Scientist: The target is a bacterial protein annotated as containing a putative thioesterase domain, and the binder is a nanobody.

The target sequence, which may be just one domain, is: MHQIALERLVAYLREKVPMARHFDIRPGRVDDTGLILEAPLASNFNDKKTAFAGTLASLCTLSGWAMTSLVCEDAGYQTDIAVIKSDVRYARPCSEQMIQARCDWPSPEEIGRLIDLLERQSRGVISLNAKVLSRDKTAVTYTGDYSAKIL

The starting nanobody is: QVQLQESGGGLVQAGGSLRLSCAASERITRFRGMGWFRQAPGREREFLAQISKGGLLTYYAESVKDRTTISRDNAKNTVYLEMNNLNADDTGIYFCAASYHLGRFGAEDYDYWGQGTQVTVSS

Structure prediction before any mutation:
Amino acid sequence: MHQIALERLVAYLREKVPMARHFDIRPGRVDDTGLILEAPLASNFNDKKTAFAGTLASLCTLSGWAMTSLVCEDAGYQTDIAVIKSDVRYARPCSEQMIQARCDWPSPEEIGRLIDLLERQSRGVISLNAKVLSRDKTAVTYTGDYSAKIL
Amino acid sequence: QVQLQESGGGLVQAGGSLRLSCAASERITRFRGMGWFRQAPGREREFLAQISKGGLLTYYAESVKDRTTISRDNAKNTVYLEMNNLNADDTGIYFCAASYHLGRFGAEDYDYWGQGTQVTVSS
């Protein structure tokens, strides 16, 4: 399904983006709610031994990048994807040993709009939502806008 | 060049279900949208469902969405349509179609068509 595609995307990130290796970003799961990117807390401590805010923001940002890539690939497009806006709210510390950022599947209507734009204009935009939980409570909320341009 | 062949039609009792298959002569992953239409006697072809290349996206006509499922098996090069709770208004010829587009539901947006399979719902 899309699990293999997520693993391929993370391998690409780790090869091409040095900071992905420094954060030790790993593929999580793709399921009916969305996709997960992971990073170990042990290599991403802040000065309080909780998750570094830079890692949290980066993990959420990359989760949206991966979601945009999966959606485009499913529709049969190869695209160049960039984040163009992000908003991150840090509601509470994250102390999970494996930090997980979950990007929600966009709605069918949002996906349809992106695909129509890709087909008509060779480029489109989509807004995505992600979260990080700690002890089953929201630690981070994230919204990102992503552009996709057909290669 | 691609050939699409529907199967699974026939006589079905009201309240029953149908499961149609569409086998293709070429890989169906070359099309961004695979769809099902039907044509009742004296009517134009009606869009029922469409599925994306990877199977993530499914689209349904509002009139049938609560009892209809489109699916695909790319390894078997086959697309499926299941429809439950049939009634006489579901009688018609059911067509599989392939499009290079996704998210377009008019018959004019589909490039290749099967021959169709007759489904008849008896009361």
């Amino acid at each position: 399904m899309h699990q293999i595609a997520l693993e391929r995307l993370v391998a690409y990130l780790r090869e091409k983006v040095p900071m992905a290796r420094h954060f030790d970003i790993r593929p999580g799961r793709v399921d009916d709610t969305g996709l997960i990117l992971e990073a170990p807390l042990a290599s991403n401590f802040n000065d309080k031994k909780t998750a570094f805010a830079g890692t949290l923001a980066s993990l959420c940002t990359l989760s949206g990048w991966a979601m945009t890539s999966l959606v485009c690939e499913d529709a049969g497009y190869q695209t160049d994807i960039a984040v163009i806006k992000s908003d991150v709210r840090y509601a509470r510390p994250c102390s999970e040993q494996m930090i997980q950022a979950r990007c929600d599947w966009p709605s069918p209507e949002e996906i349809g709009r992106l695909i129509d734009l890709l087909e008509r204009q060779s480029r489109g935009v989509i807004s995505l939502n992600a979260k990080v939980l700690s002890r089953d409570k929201t630690a981070v909320t994230y919204t990102g806008d992503y552009s996709a341009k057909i290669l | 060049q691609v050939q699409l062949q529907e199967s699974g039609g026939g006589l079905v009792q009201a309240g029953g279900s149908l499961r149609l298959s569409c086998a293709a002569s070429e890989r169906i992953t070359r099309f961004r949208g695979m769809g099902w239409f039907r044509q009742a006697p004296g009517r134009e072809r009606e869009f029922l469902a469409q599925i994306s290349k990877g199977g993530l996206l499914t689209y349904y006509a509002e009139s049938v969405k609560d009892r209809t499922t489109i699916s695909r098996d790319n390894a078997k090069n086959t697309v499926y349509l299941e429809m439950n709770n049939l009634n006489a208004d579901d009688t018609g010829i059911y067509f599989c179609a392939a499009s290079y587009h996704l998210g377009r539901f008019g018959a004019e947006d589909y490039d290749y068509w099967g021959q169709g399979t007759q489904v008849t719902v008896s009361s």

Where does it sit?

Colleague: On a mostly helical surface that includes the target's V71, D74, A75, I111 and E119, with H2 near the N-terminus and loop residues G76, Y77 and W105. The nanobody's CDR2 gathers around D74, CDR1 lies by Y77, and CDR3 reaches A75 and E119. Numbering runs sequentially along each chain, without an antibody scheme. Every structure and outcome here is a computed prediction, and none comes from a binding measurement.

Scientist: Each mutant is compared with the best design so far, the incumbent. What does L57F do in the nanobody's CDR2?

Colleague: It is predicted to be helpful. Leucine rests only against the target's I111, while phenylalanine also reaches V71, D74 and W105. The broader ring probably covers this largely nonpolar patch better. The nanobody also repositions: its R32 meets I115 on the target, L56 meets L70 and Y59 meets P108. In exchange, R32 gives up A75 and its hydrogen bond to G76, and H101 loses its bond to E119. This mutant becomes the incumbent.

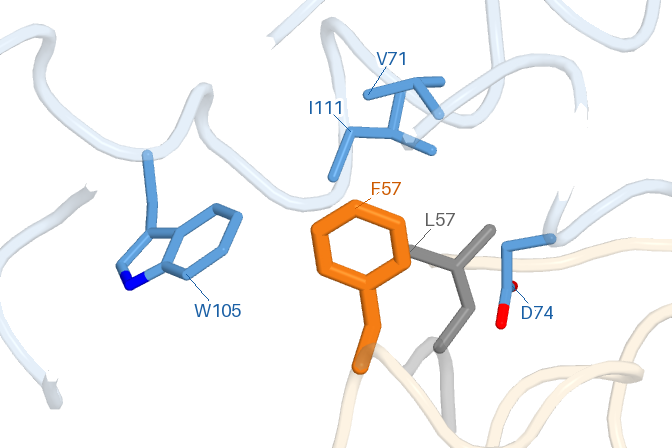
L57F beside the target's V71, D74, W105 and I111, with the old side chain gray, the new one orange and target residues blue. Only one of the repeated predictions is pictured each time, with dashes for its possible hydrogen bonds; the description keeps to bonds found in a majority of the models.

Scientist: What about G54R, in the same loop?

Colleague: Computed binding goes down. The glycine's backbone hydrogen-bonds to the target's D74, including a link between the two main chains. Arginine keeps a backbone bond to D74, leans against it and bonds to the backbone of E73, but the main-chain link disappears. Glycine can adopt conformations that other residues find awkward, which may matter for this close approach. G54 stays.

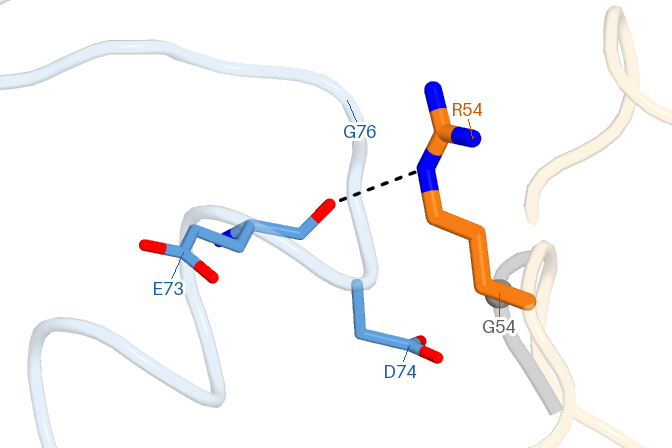
G54R with the target's E73, D74 and G76.

Scientist: And S52H, also in CDR2?

Colleague: It is predicted to be harmless, with no real gain. Serine's hydrogen bond to the target's D74 goes, and histidine only grazes D74 and I111. Meanwhile the nanobody's L56 picks up M1 on the target, and L102 picks up I115. Those contacts may offset the loss, or the serine bond may be worth little. The incumbent keeps S52.

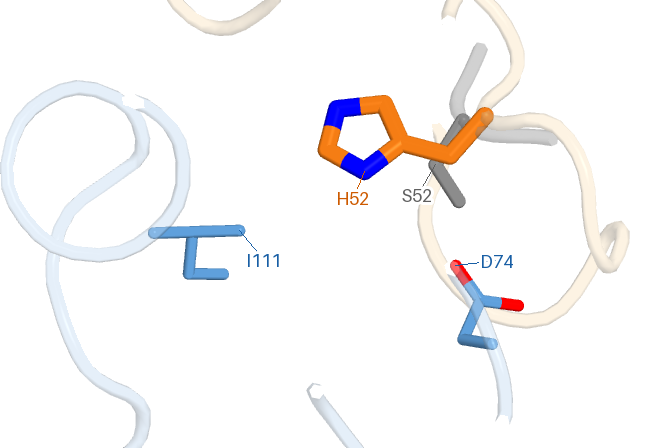
S52H near the target's D74 and I111.

Scientist: Over in CDR3, how does L102K fare?

Colleague: It ranks worse. Leucine only brushes the target's P108, I111, G112 and I115, and lysine finds no lasting contact at all. Such light contacts explain little, though a charged side chain is plausibly a poor neighbor for that nonpolar stretch. Leucine remains.

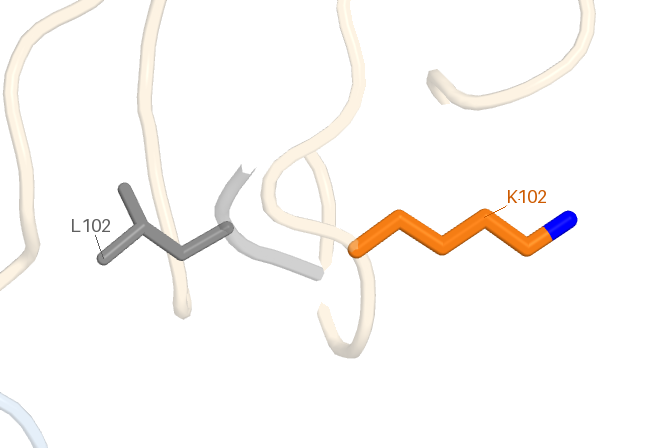
L102K, with the old binder laid onto the new pose and no target residue close enough to be drawn.

Scientist: Back at position 57, what happens with F57W?

Colleague: The predicted effect is large and positive. Phenylalanine lies against the target's V71, D74, W105 and I111. With the nanobody resettled, tryptophan lies along P108, I111, G112 and I115 and hydrogen-bonds to the backbone of P108. Its larger ring and its NH donor may both suit that helix face.

Elsewhere, the nanobody's R32 touches G76 and regains the bond to its backbone, and K53 forms a main-chain bond with D74. The contacts of R32 with I115, L56 with L70 and Y59 with P108 are lost. With so much moving, the gain can't be assigned to one interaction. The incumbent now carries W57.

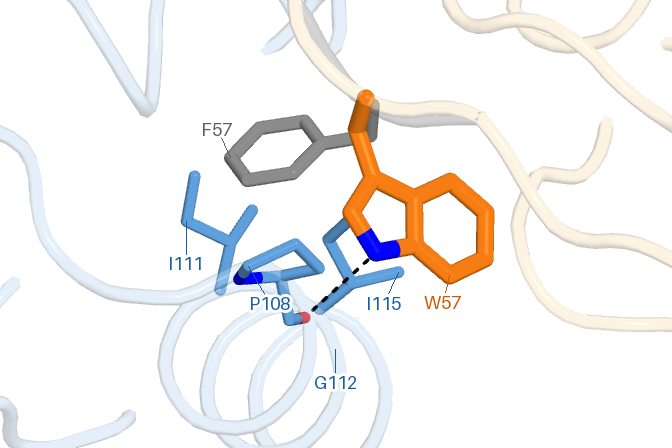
F57W with the target's P108, I111, G112 and I115, the old binder laid onto the new pose.

Scientist: What does G103L do in CDR3?

Colleague: It is predicted to be harmful. Glycine hardly reaches the target's I115, whereas leucine presses against both I115 and D116. However, the nanobody's neighboring R104 loses its salt bridge to E119. The added bulk may disturb the loop and cost more than the new contact returns, so G103 is kept.

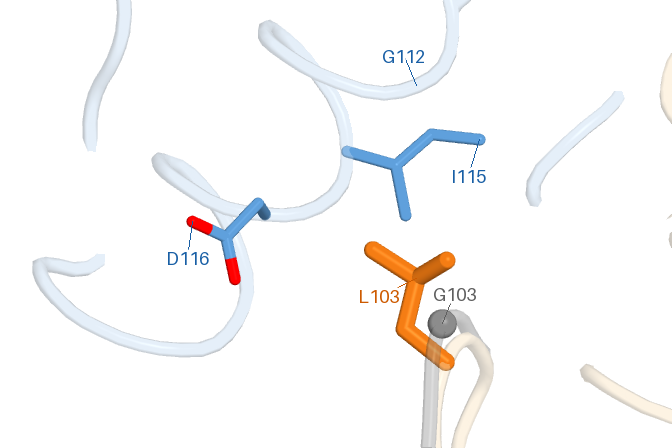
G103L beside the target's G112, I115 and D116.

Scientist: And L56T, in CDR2?

Colleague: Computed binding drops sharply. Leucine nestles among the target's H2, V71, D74, W105 and I111, while its backbone hydrogen-bonds to D74. With threonine, the model can't place the nanobody reliably, so there are no new contacts to interpret. A shorter, more polar side chain probably leaves that space poorly filled. The incumbent stands.

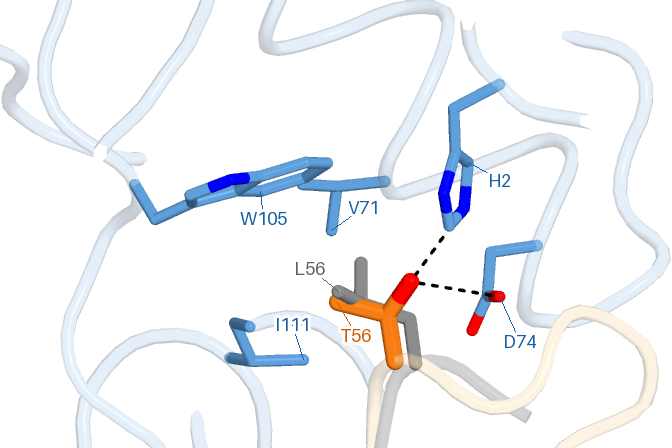
L56T with the target's H2, V71, D74, W105 and I111.

Scientist: How about L56Q?

Colleague: It ranks far worse than the incumbent, and its binding arrangement is uncertain too. Glutamine has the length that threonine lacks, but it would bring a polar amide to where leucine meets the target's V71, W105 and I111. Reach alone seems insufficient, and L56 is retained.

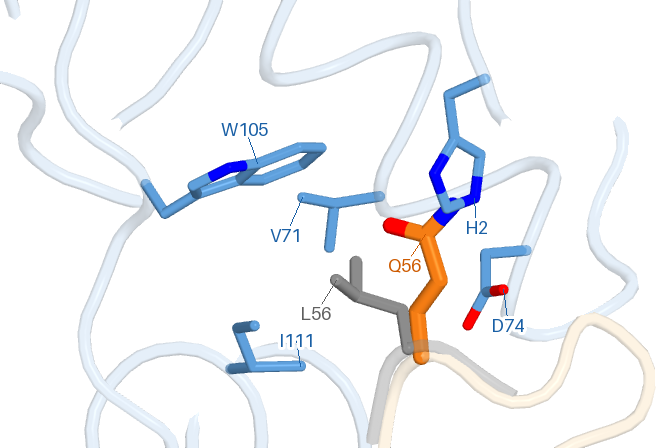
L56Q laid onto the earlier design's pose, near the target's H2, V71, D74, W105 and I111.

Scientist: What is the effect of G55F, one residue earlier?

Colleague: The predicted effect is strongly negative. Glycine contributes a backbone hydrogen bond to the target's D74, and with phenylalanine no dependable complex emerges. The ring may crowd the interface, or the loop may need glycine's flexibility to wrap around D74. G55 stays.

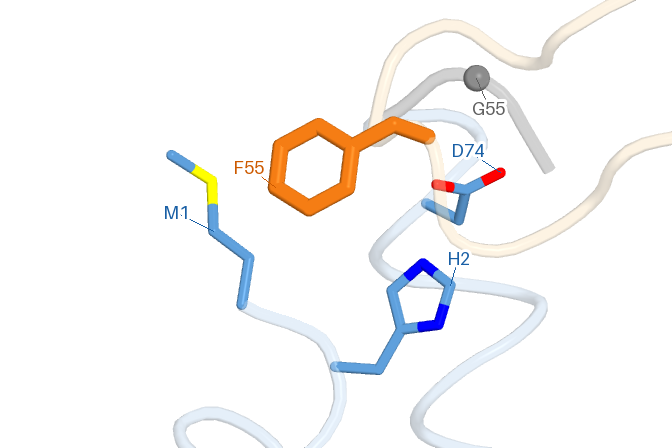
G55F near the target's M1, H2 and D74.

Scientist: What does L102K do now that the incumbent has W57?

Colleague: Here it is predicted to be very harmful. In this incumbent, the CDR3 leucine sits against the target's A75 and I115, and its backbone bonds to E119. The lysine mutant has no trustworthy placement. Leucine is more engaged than it was with F57, which may be why the same substitution costs more. It is again left in place.

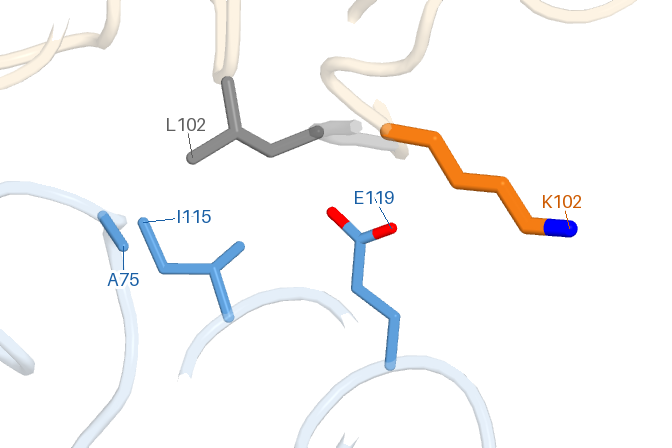
L102K with the target's A75, I115 and E119.

Scientist: Returning to CDR2, what about L56Y?

Colleague: It ranks much worse. Tyrosine keeps the target's H2 and D74, including the backbone bond, but exchanges leucine's V71, W105 and I111 for A5 and L70. The whole nanobody moves. Its R32 leaves G76 and Y77 for I115 and a salt bridge with D116, and its K53 meets A75. The ring apparently doesn't fit where leucine does, and the new contacts don't compensate. The incumbent is unchanged.

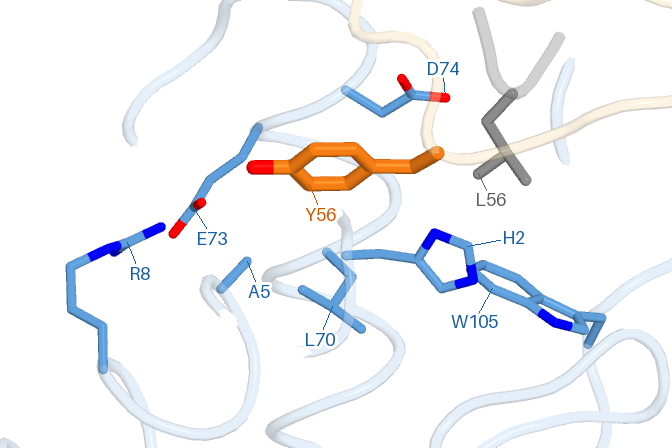
L56Y among target residues including H2, A5, L70, D74 and W105.

Scientist: And L56F?

Colleague: Computed binding goes down steeply, and the model settles on no convincing arrangement. Phenylalanine is nonpolar like leucine and lacks tyrosine's hydroxyl, so polarity can't be the whole story. The space by the target's V71 and W105 seems to select for shape as well. Leucine stays.

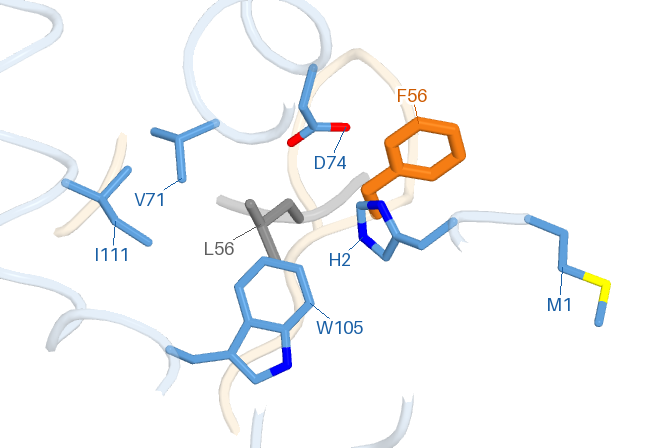
L56F with the target's M1, H2, V71, D74, W105 and I111.

Scientist: How does L56H compare?

Colleague: Its predicted effect is heavily negative, and the nanobody's position is again unresolved. Histidine is a smaller ring, but it is flat and polar, so it probably can't reproduce leucine's branched, oily fit against the target. The incumbent keeps L56.

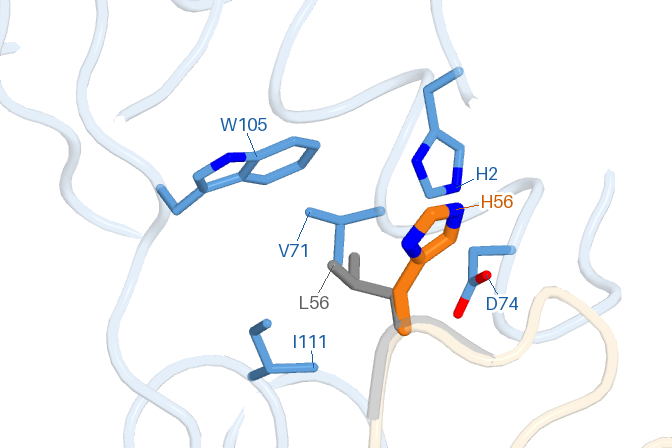
L56H laid onto the earlier design's pose, beside the target's H2, V71, D74, W105 and I111.

Scientist: In CDR1, what does R32Q do?

Colleague: Computed binding goes up. Arginine touches the target's G76 and Y77, bonds to the backbone of G76 and forms a salt bridge with E119. Glutamine instead bonds to the backbone of A75 and rests against A75 and I115.

The nanobody adjusts around it. Its K53 swaps the main-chain bond with D74 for a bond to the backbone of A75. Its L56 leaves V71 and W105, gaining M1 and a backbone bond to H2. The shorter, neutral side chain may allow a better overall seating that outweighs the lost salt bridge. Q32 joins W57 in the incumbent.

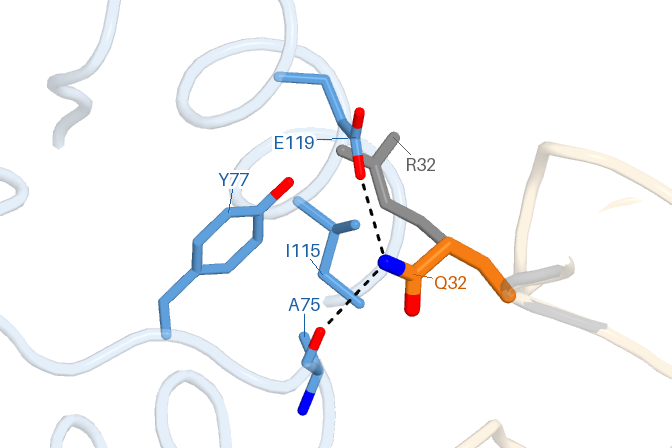
R32Q with the target's A75, Y77, I115 and E119, the old binder laid onto the new pose.

Scientist: And S52K, in CDR2?

Colleague: It ranks far worse. Serine hydrogen-bonds to the target's D74, and although lysine could in principle pair with that acid, the mutant can't be placed with confidence. Histidine lost the serine bond without penalty in an earlier incumbent, so lysine's length or charge is the likelier problem. S52 remains.

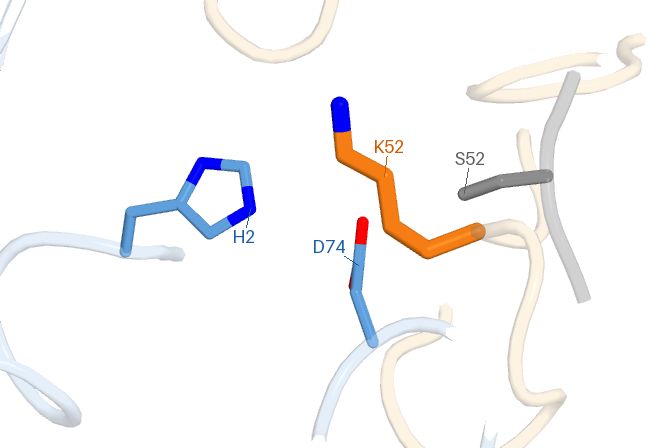
S52K near the target's H2 and D74.

Scientist: Which design comes out best overall?

Colleague: The one carrying R32Q and L57W, the latter reached by way of phenylalanine. It ranks far better than the start, and its interface is predicted with confidence.

Its sequence is: QVQLQESGGGLVQAGGSLRLSCAASERITRFQGMGWFRQAPGREREFLAQISKGGLWTYYAESVKDRTTISRDNAKNTVYLEMNNLNADDTGIYFCAASYHLGRFGAEDYDYWGQGTQVTVSS

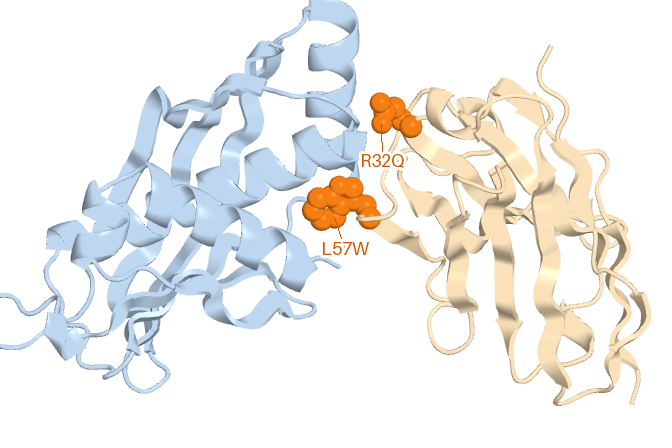
The whole final complex, with the target pale blue, the binder pale orange and the side chains that differ from the start as orange spheres.

Scientist: So what does this target want from a binder?

Colleague: The predictions favor a compact CDR2 wrapped around the target's D74, with hydrogen bonds from the nanobody's S52 and the backbones of G54, G55 and L56. Both glycines fare better than the bulky replacements tried, and position 52 tolerates histidine but not lysine.

Beside that polar anchor, they favor leucine at 56 and a large aromatic at 57, with tryptophan the best tried. In the final model, L56 contacts the target's M1, H2, L70 and D74, while W57 covers L70, V71, D74, W105 and I111. Neutral glutamine is preferred to arginine at 32, next to the target's A75 and I115.

In CDR3, they favor leucine at 102 against the target's I115, and glycine at 103. The nanobody's H101 and R104 pair with the target's D116, and its Y59 and F105 touch P108, though none of these was varied.

The substitutions the predictions disfavor are polar or aromatic residues at 56, bulk at 54, 55 or 103, and lysine at 52 or 102, even with acidic target residues nearby.